# Mutations in a minibinder against a pyridoxamine 5'-phosphate oxidase family protein

The target was a bacterial pyridoxamine 5'-phosphate oxidase family protein.

Target sequence: MSAIETMKEVVKTHNLLHIATLDKGRPCLRGVVYAVGDAPNILYFATQKTSRKIAQIKNDPNVAIAIDHDCPAWEDLEKAKYIKGTGTATLIESDEEMKMAFGLLIKKFPFLANLPGDPSDSAGVKIVIKQALVTDNTISFAHTEELNF

Starting binder sequence: GAREILEDLISDFTPSSLDSMIAAVEVALETGQGQELIVFILQNRYEVEVGSAAEGERIARLFLRLAKEKRAQ

Backbone model:
Amino acid sequence: MSAIETMKEVVKTHNLLHIATLDKGRPCLRGVVYAVGDAPNILYFATQKTSRKIAQIKNDPNVAIAIDHDCPAWEDLEKAKYIKGTGTATLIESDEEMKMAFGLLIKKFPFLANLPGDPSDSAGVKIVIKQALVTDNTISFAHTEELNF
Amino acid sequence: GAREILEDLISDFTPSSLDSMIAAVEVALETGQGQELIVFILQNRYEVEVGSAAEGERIARLFLRLAKEKRAQ
């Protein structure tokens, strides 16, 4: 399986990612749920407009991400496929892209449709991965390839 | 622990917003998305730490029990 095919599999089969944003050069890390867009390097998540992560990406769009999982046993580690990447995160401004991103998120996570509160308090965020390190232990332990977008 | 943190959070909801949140948690459990609900809702939206995402189903079920008890009062 090629690195791009592995990346497609990882982004499609996972629901959570960790994203690092910058607060005046200081990294801040948290997990978010996401949906993949039209390409494996395009990811969407939503969050409240008042959150610190929104202010941080407005000030500096550079981000790092990881999509991985725990490997509680050696057998799980031998099968592990995961990615790390760097790129940008920006607020979605187009109404059309916003509707698509929220639609993808709600399709993937139906509980979002029931949340209390005003939808206008939420922002959509587009992550564009520029460089990805794709690891596939099924090829060889720690077999890693770089993809650039 | 987790019970006390969730009880404090629940006390901040209005009756109608708590009913909406109960419905959201029920959907997450029906679809097997307790971890995602914990990350998206509790950790990110309400900024509470009640355990790891790996414990998401257990924490979501605890939330439901406590929230329904509150609504029954």

All structures and effects on binding were computed rather than measured, and may be mistaken.

## 1. Positions 28 and 40

Mutating A to G at position 28 and F to H at position 40 was strongly disfavored by the calculation. In the parent sequence, A28 on helix 2 lay against the target's F111, while F40 on helix 3 sat among the target's V33, F111, L112 and L115. The variant could not be placed reliably. Removing a methyl group and making the ring polar probably weakened this hydrophobic cluster, though neither mutation was tested alone.

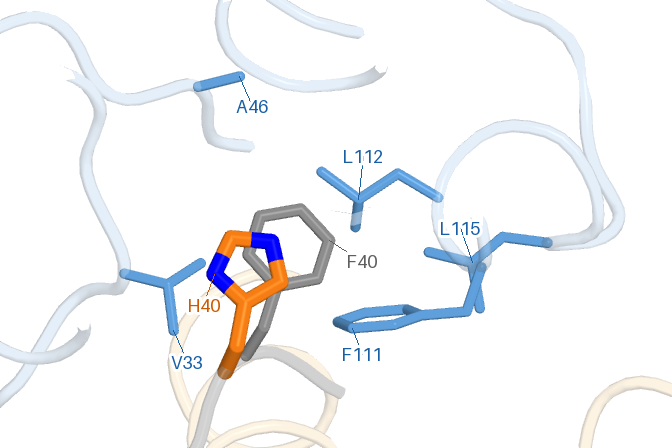
F to H at position 40 with target V33, A46, F111, L112 and L115; the old side chain is gray, the new one orange and the target's residues blue. Dashes in these pictures mark polar contacts in a single prediction; the discussion ignores those that don't recur across predictions.

## 2. Position 27

The calculation strongly disfavored V to N at position 27. The valine, on helix 2, had rested on the target's P110 and F111, which asparagine only grazed. Binder F40 gained contact with target A46, but a polar amide was apparently a poor replacement beside these nonpolar rings.

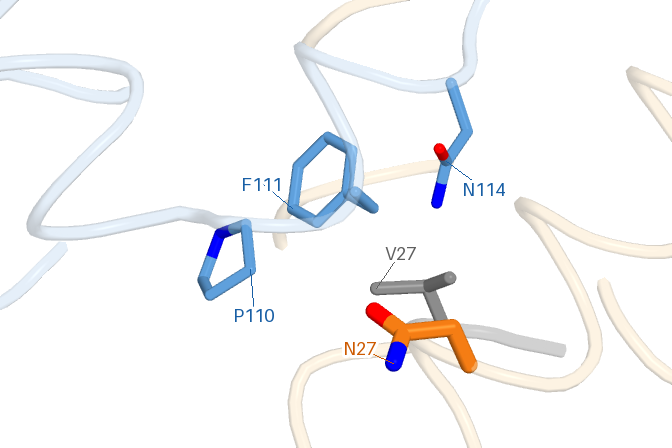
V to N at position 27, with target P110, F111 and N114.

## 3. Positions 21 and 24

M to I at position 21, combined with A to Q at position 24, was heavily disfavored. Both sites lay on helix 2, where M21 had met the target's L115 and P116, and A24 its N114 and L115. No dependable binding geometry emerged. Branched isoleucine may have fitted less well than flexible methionine, or glutamine may have overfilled the alanine's space.

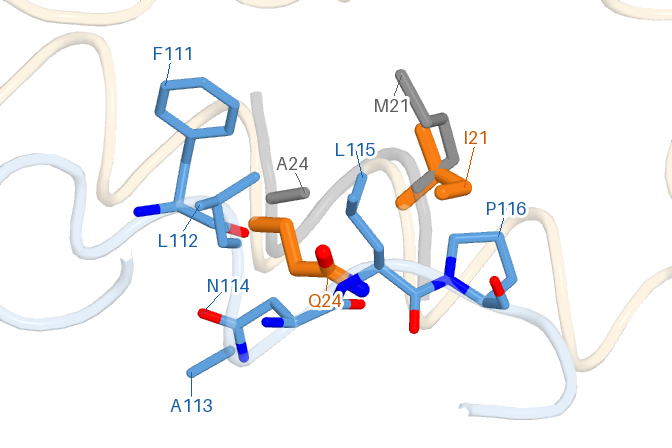
M to I at position 21 and A to Q at position 24, overlaid on the parent's pose, with target F111, L112, A113, N114, L115 and P116.

## 4. Position 43

Changing Q to E at position 43 was disfavored by a wide margin. The glutamine, on helix 3, had no steady partner, whereas glutamate formed salt bridges with the target's R30 and K53. The binder's following loop also gained contacts with target T47, Q48 and S51. On helix 2, however, S20 and M21 lost the target's P116, and V27 lost its P110. The new polar interactions may have come at the expense of more valuable packing.

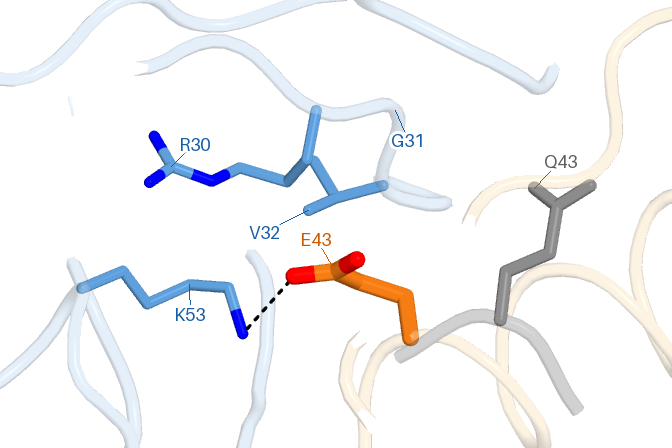
Q to E at position 43, with target R30, G31, V32 and K53.

## 5. Positions 33 and 44

This step paired Q to V at position 33 with N to K at position 44, and the calculation strongly disfavored it. Binder Q33, on helix 3, had hydrogen-bonded to the target's backbone at K108 and touched its F109 and F111. Binder N44, in the loop, had bonded to the backbone of target G31. The variant's placement was uncertain. Valine's side chain cannot hydrogen-bond, and lysine may have been repelled by the target's R30 and K53, so either could have contributed.

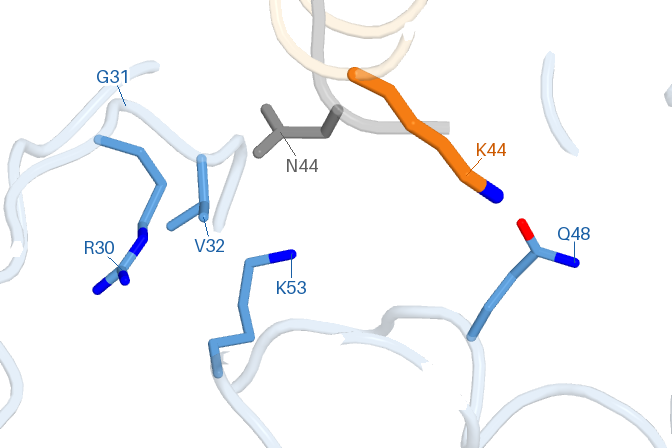
N to K at position 44, overlaid on the parent's pose, with target R30, G31, V32, Q48 and K53.

## 6. Positions 36 and 44

Together, E to T at position 36 and N to Q at position 44 were sharply disfavored. From helix 3, E36 had hydrogen-bonded to the target's N15 and lain against its L16, V33, F109 and F111. No trustworthy complex was obtained. Threonine was perhaps too short for that site, while the longer glutamine may have disturbed the loop's bond to target G31.

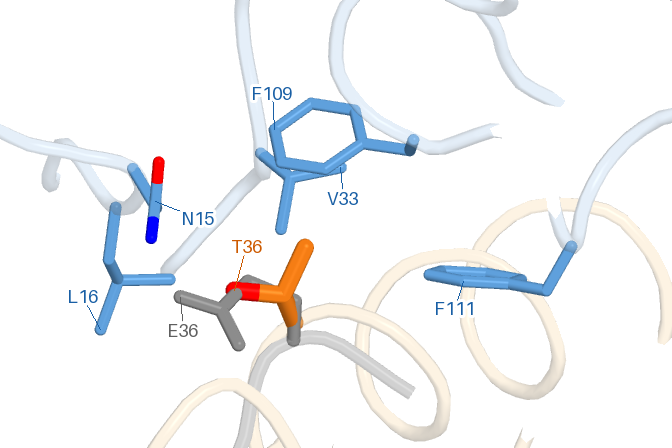
E to T at position 36, with target N15, L16, V33, F109 and F111.

## 7. Position 39

The mutation of V to Y at position 39 was strongly disfavored by the calculation. Valine, on helix 3, had contacted the target's L16, G31 and V32, and tyrosine kept L16 and G31 but lost V32. Binder N44 gained contact with target T47, and binder E47 bonded to the backbone of target R52. The ring may have been too bulky here, although the contacts alone did not explain so large a penalty.

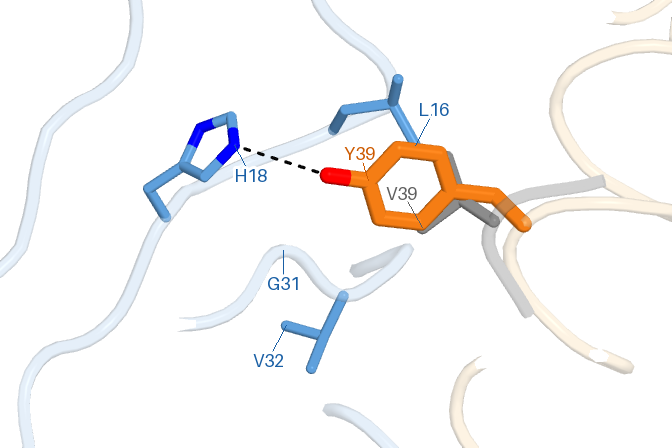
V to Y at position 39, with target L16, H18, G31 and V32.

## 8. Positions 35 and 36

The calculation heavily disfavored Q to L at position 35 with E to H at position 36. Binder Q35 had only brushed the target's L16, and leucine found no lasting contact. Histidine still touched target N15 and L16, but gave up the hydrogen bond and the packing against V33, F109 and F111. Retreat from that nonpolar patch was a plausible cause, though the leucine's share was unknown.

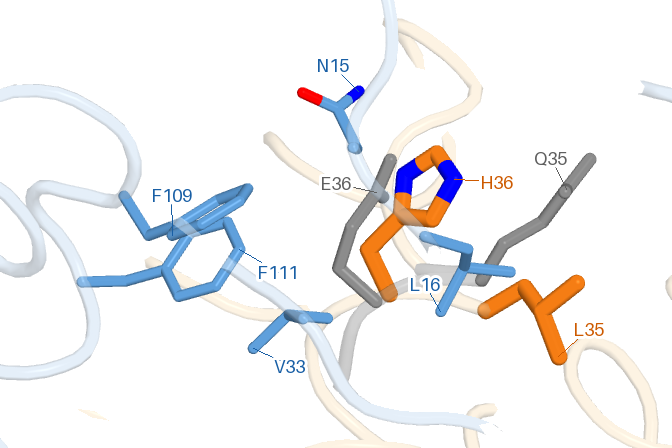
Q to L at position 35 and E to H at position 36, with target N15, L16, V33, F109 and F111.

## 9. Positions 33 and 37

A variant carrying Q to K at position 33 and L to S at position 37 was strongly disfavored. Both original helix 3 residues had leaned on the target's F111, with Q33 also bonding to the backbone of target K108. The variant had no well-defined placement. A charge in place of the amide and a small hydroxyl group in place of leucine may have left F111 poorly covered.

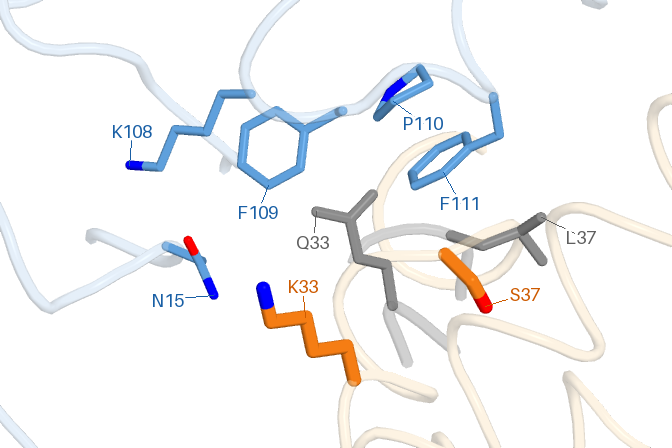
Q to K at position 33 and L to S at position 37, with target N15, K108, F109, P110 and F111.

## 10. Position 39

The mutation of V to N at position 39 was strongly favored by the calculation, and the variant became the parent sequence. Asparagine gave up valine's contacts with target G31 and V32 and only skimmed L16, while binder Q43 gained a hydrogen bond to target K53. Considering the tyrosine result, a compact polar residue may have let helix 3 settle more comfortably, but the contacts accounted only partly for the gain.

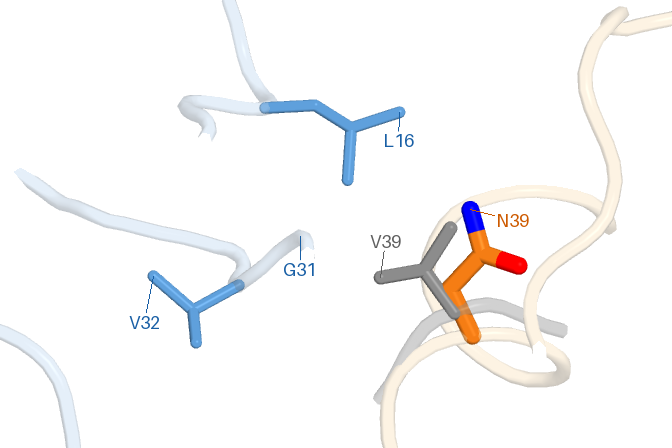
V to N at position 39, with target L16, G31 and V32.

## 11. Position 41

Changing I to F at position 41 was disfavored. In the new parent sequence, this helix 3 isoleucine made only marginal contact with the target's L115, and phenylalanine made no consistent contact at all. The ring added nothing to the interface and may have disturbed the binder's own packing.

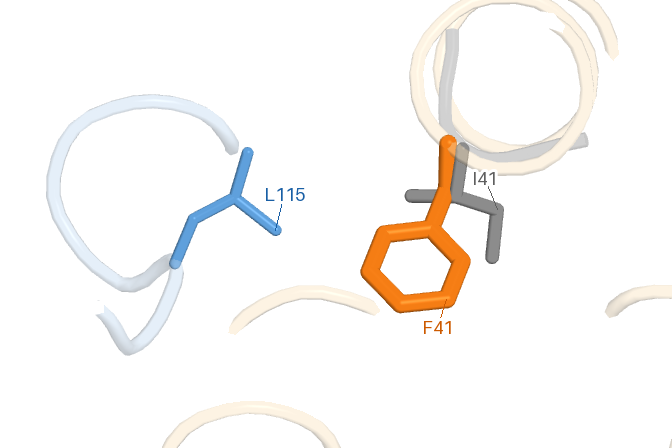
I to F at position 41, with target L115.

## 12. Positions 24 and 47

A to Q at position 24, this time with E to D at position 47, was disfavored by a large margin. Binder A24 had nestled against target N114 and L115, and loop residue E47 had formed a salt bridge with target R52. The variant could not be positioned with confidence. Its resemblance to step 3 cast suspicion on crowding by glutamine, although the shorter aspartate might also have fallen short of R52.

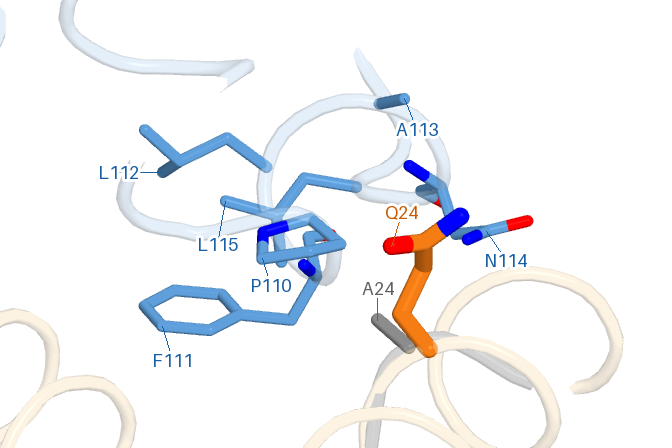
A to Q at position 24, overlaid on the parent's pose, with target P110, F111, L112, A113, N114, L115.

## 13. Positions 43 and 44

This step paired Q to E at position 43 with N to D at position 44, and the calculation favored it, so both entered the parent sequence. Binder E43 stayed against target R30 and turned glutamine's hydrogen bond with target K53 into a salt bridge. Binder N44 had by now been bonding to target T47 and K53 and touching Q48; aspartate instead hydrogen-bonded to target S51 and formed a salt bridge with K53. Binder E36 lost contact with target L16.

The acids plausibly complemented this basic patch, and unlike in step 4, helix 2 kept its contacts. Because both N39 and D44 were now present in the binder, the different outcome could not be assigned to either alone.

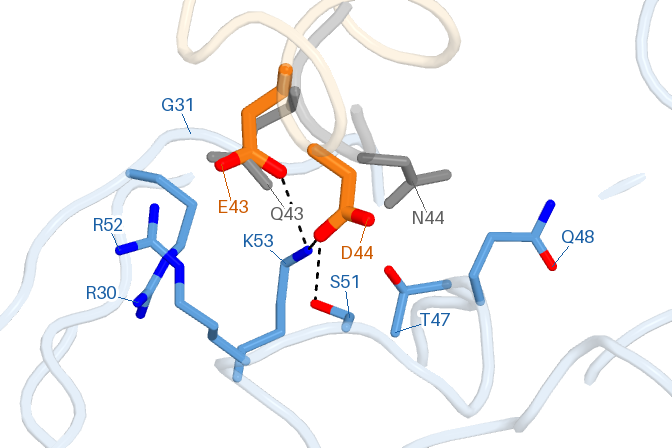
Q to E at position 43 and N to D at position 44, with target R30, G31, T47, Q48, S51, R52 and K53.

## 14. Position 36

E to F at position 36 was neither favored nor disfavored, and the parent sequence was kept. Phenylalanine lost the hydrogen bond to target N15, but still touched N15, V33, F109 and F111 and added L16. Binder N39 also replaced Q35 against that leucine. Added nonpolar packing may have roughly repaid the lost bond.

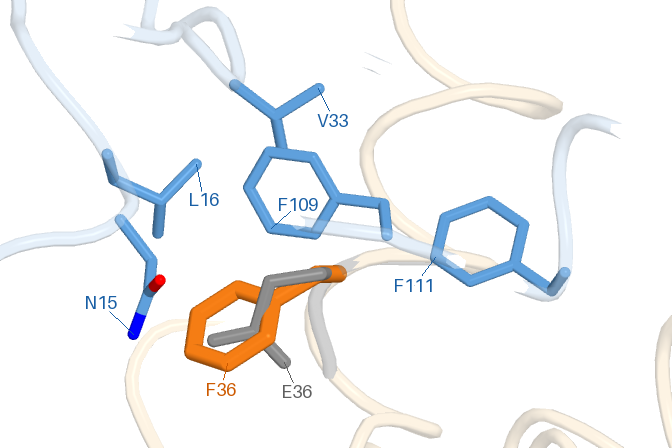
E to F at position 36, with target N15, L16, V33, F109 and F111.

## 15. Positions 28 and 36

Mutating A to L at position 28 and E to L at position 36 was sharply disfavored. Binder L28 still met target F111, but L36 retained only target N15 and V33, without the hydrogen bond. The binder shifted: its S17, S20 and M21 left target P116, its D12 arrived there, and M21 moved onto target F111 and N114. Bulk at position 28 may have displaced helix 2, though the thinner contacts at position 36 could also have mattered.

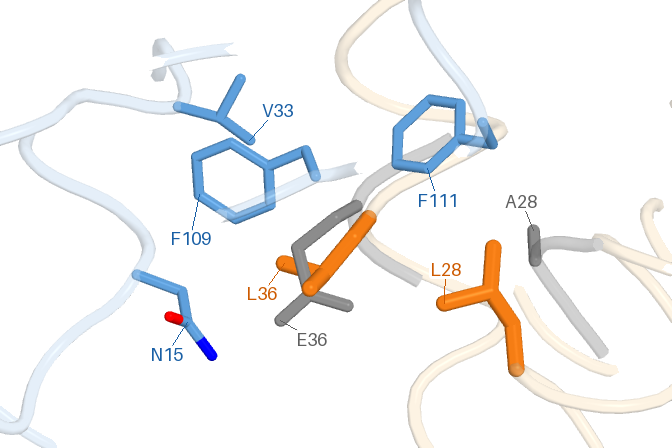
A to L at position 28 and E to L at position 36, with target N15, V33, F109 and F111.

## 16. Positions 36 and 38

With E to F at position 36 and I to L at position 38, the calculation showed no clear preference, and neither mutation was kept. Phenylalanine touched target N15, V33 and F109 but lacked glutamate's hydrogen bond and F111 contact. Position 38, on helix 3, had no steady target contact with either side chain. Binder F40 gained target A46, and binder N39 replaced Q35 on target L16, perhaps offsetting the losses.

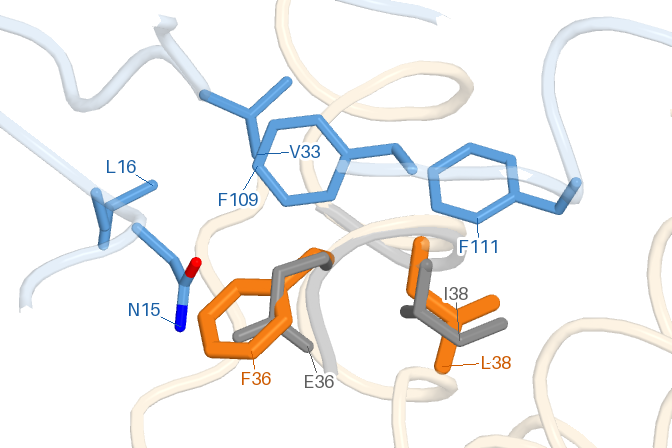
E to F at position 36 and I to L at position 38, with target N15, L16, V33, F109 and F111.

## 17. Position 20

S to K at position 20 left the calculation essentially indifferent and was not carried forward. Both side chains met the target's P116 from helix 2, suggesting an exposed site with room for a longer, charged residue.

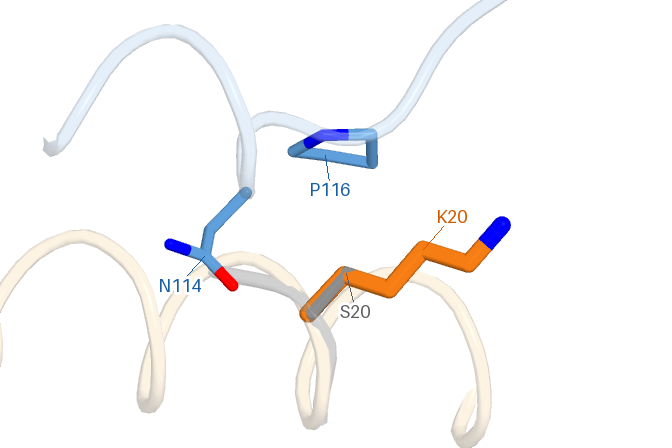
S to K at position 20, with target N114 and P116.

## What the predictions favored

The best design was the variant from step 13, which the calculation strongly favored over the start. It carried V to N at position 39, Q to E at position 43 and N to D at position 44, and its interface was predicted with confidence.

Final binder sequence: GAREILEDLISDFTPSSLDSMIAAVEVALETGQGQELINFILEDRYEVEVGSAAEGERIARLFLRLAKEKRAQ

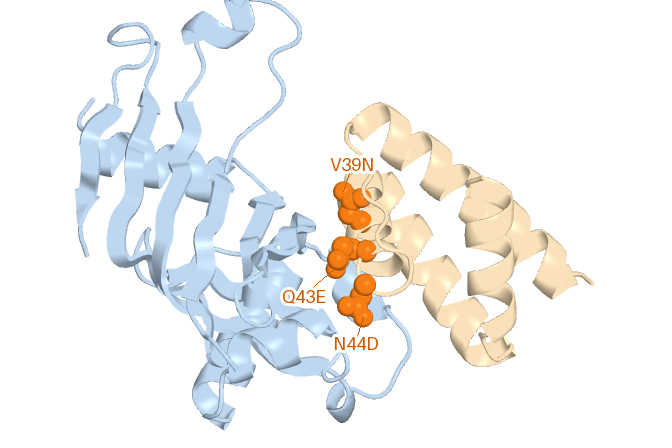
The whole final complex, with the target pale blue, the binder pale orange and the side chains that differ from the start as orange spheres.

The predictions favored a nonpolar binder face over the target's stretch from F109 to P116, built from M21, V27, L37 and aromatic F40, with small alanines at positions 24 and 28. Binder Q33 added a backbone hydrogen bond at its edge. Of these residues, only V27 was tested alone. Position 36 accepted glutamate or phenylalanine, both of which reached target N15, V33 and F109, and position 20 tolerated lysine.

Toward the target's basic R30, R52 and K53, the preferred binder offered acidic E43, D44 and E47, with a compact, polar asparagine at position 39. Glutamate at position 43 was favored only in the company of N39 and D44. The calculations argued against polar substitutions in the nonpolar face, large rings at positions 39 and 41, and salt bridges gained at the cost of helix 2 packing. Less certainly, since the evidence came from paired mutations, they also argued against bulk at positions 24 and 28 and a positive charge at position 44.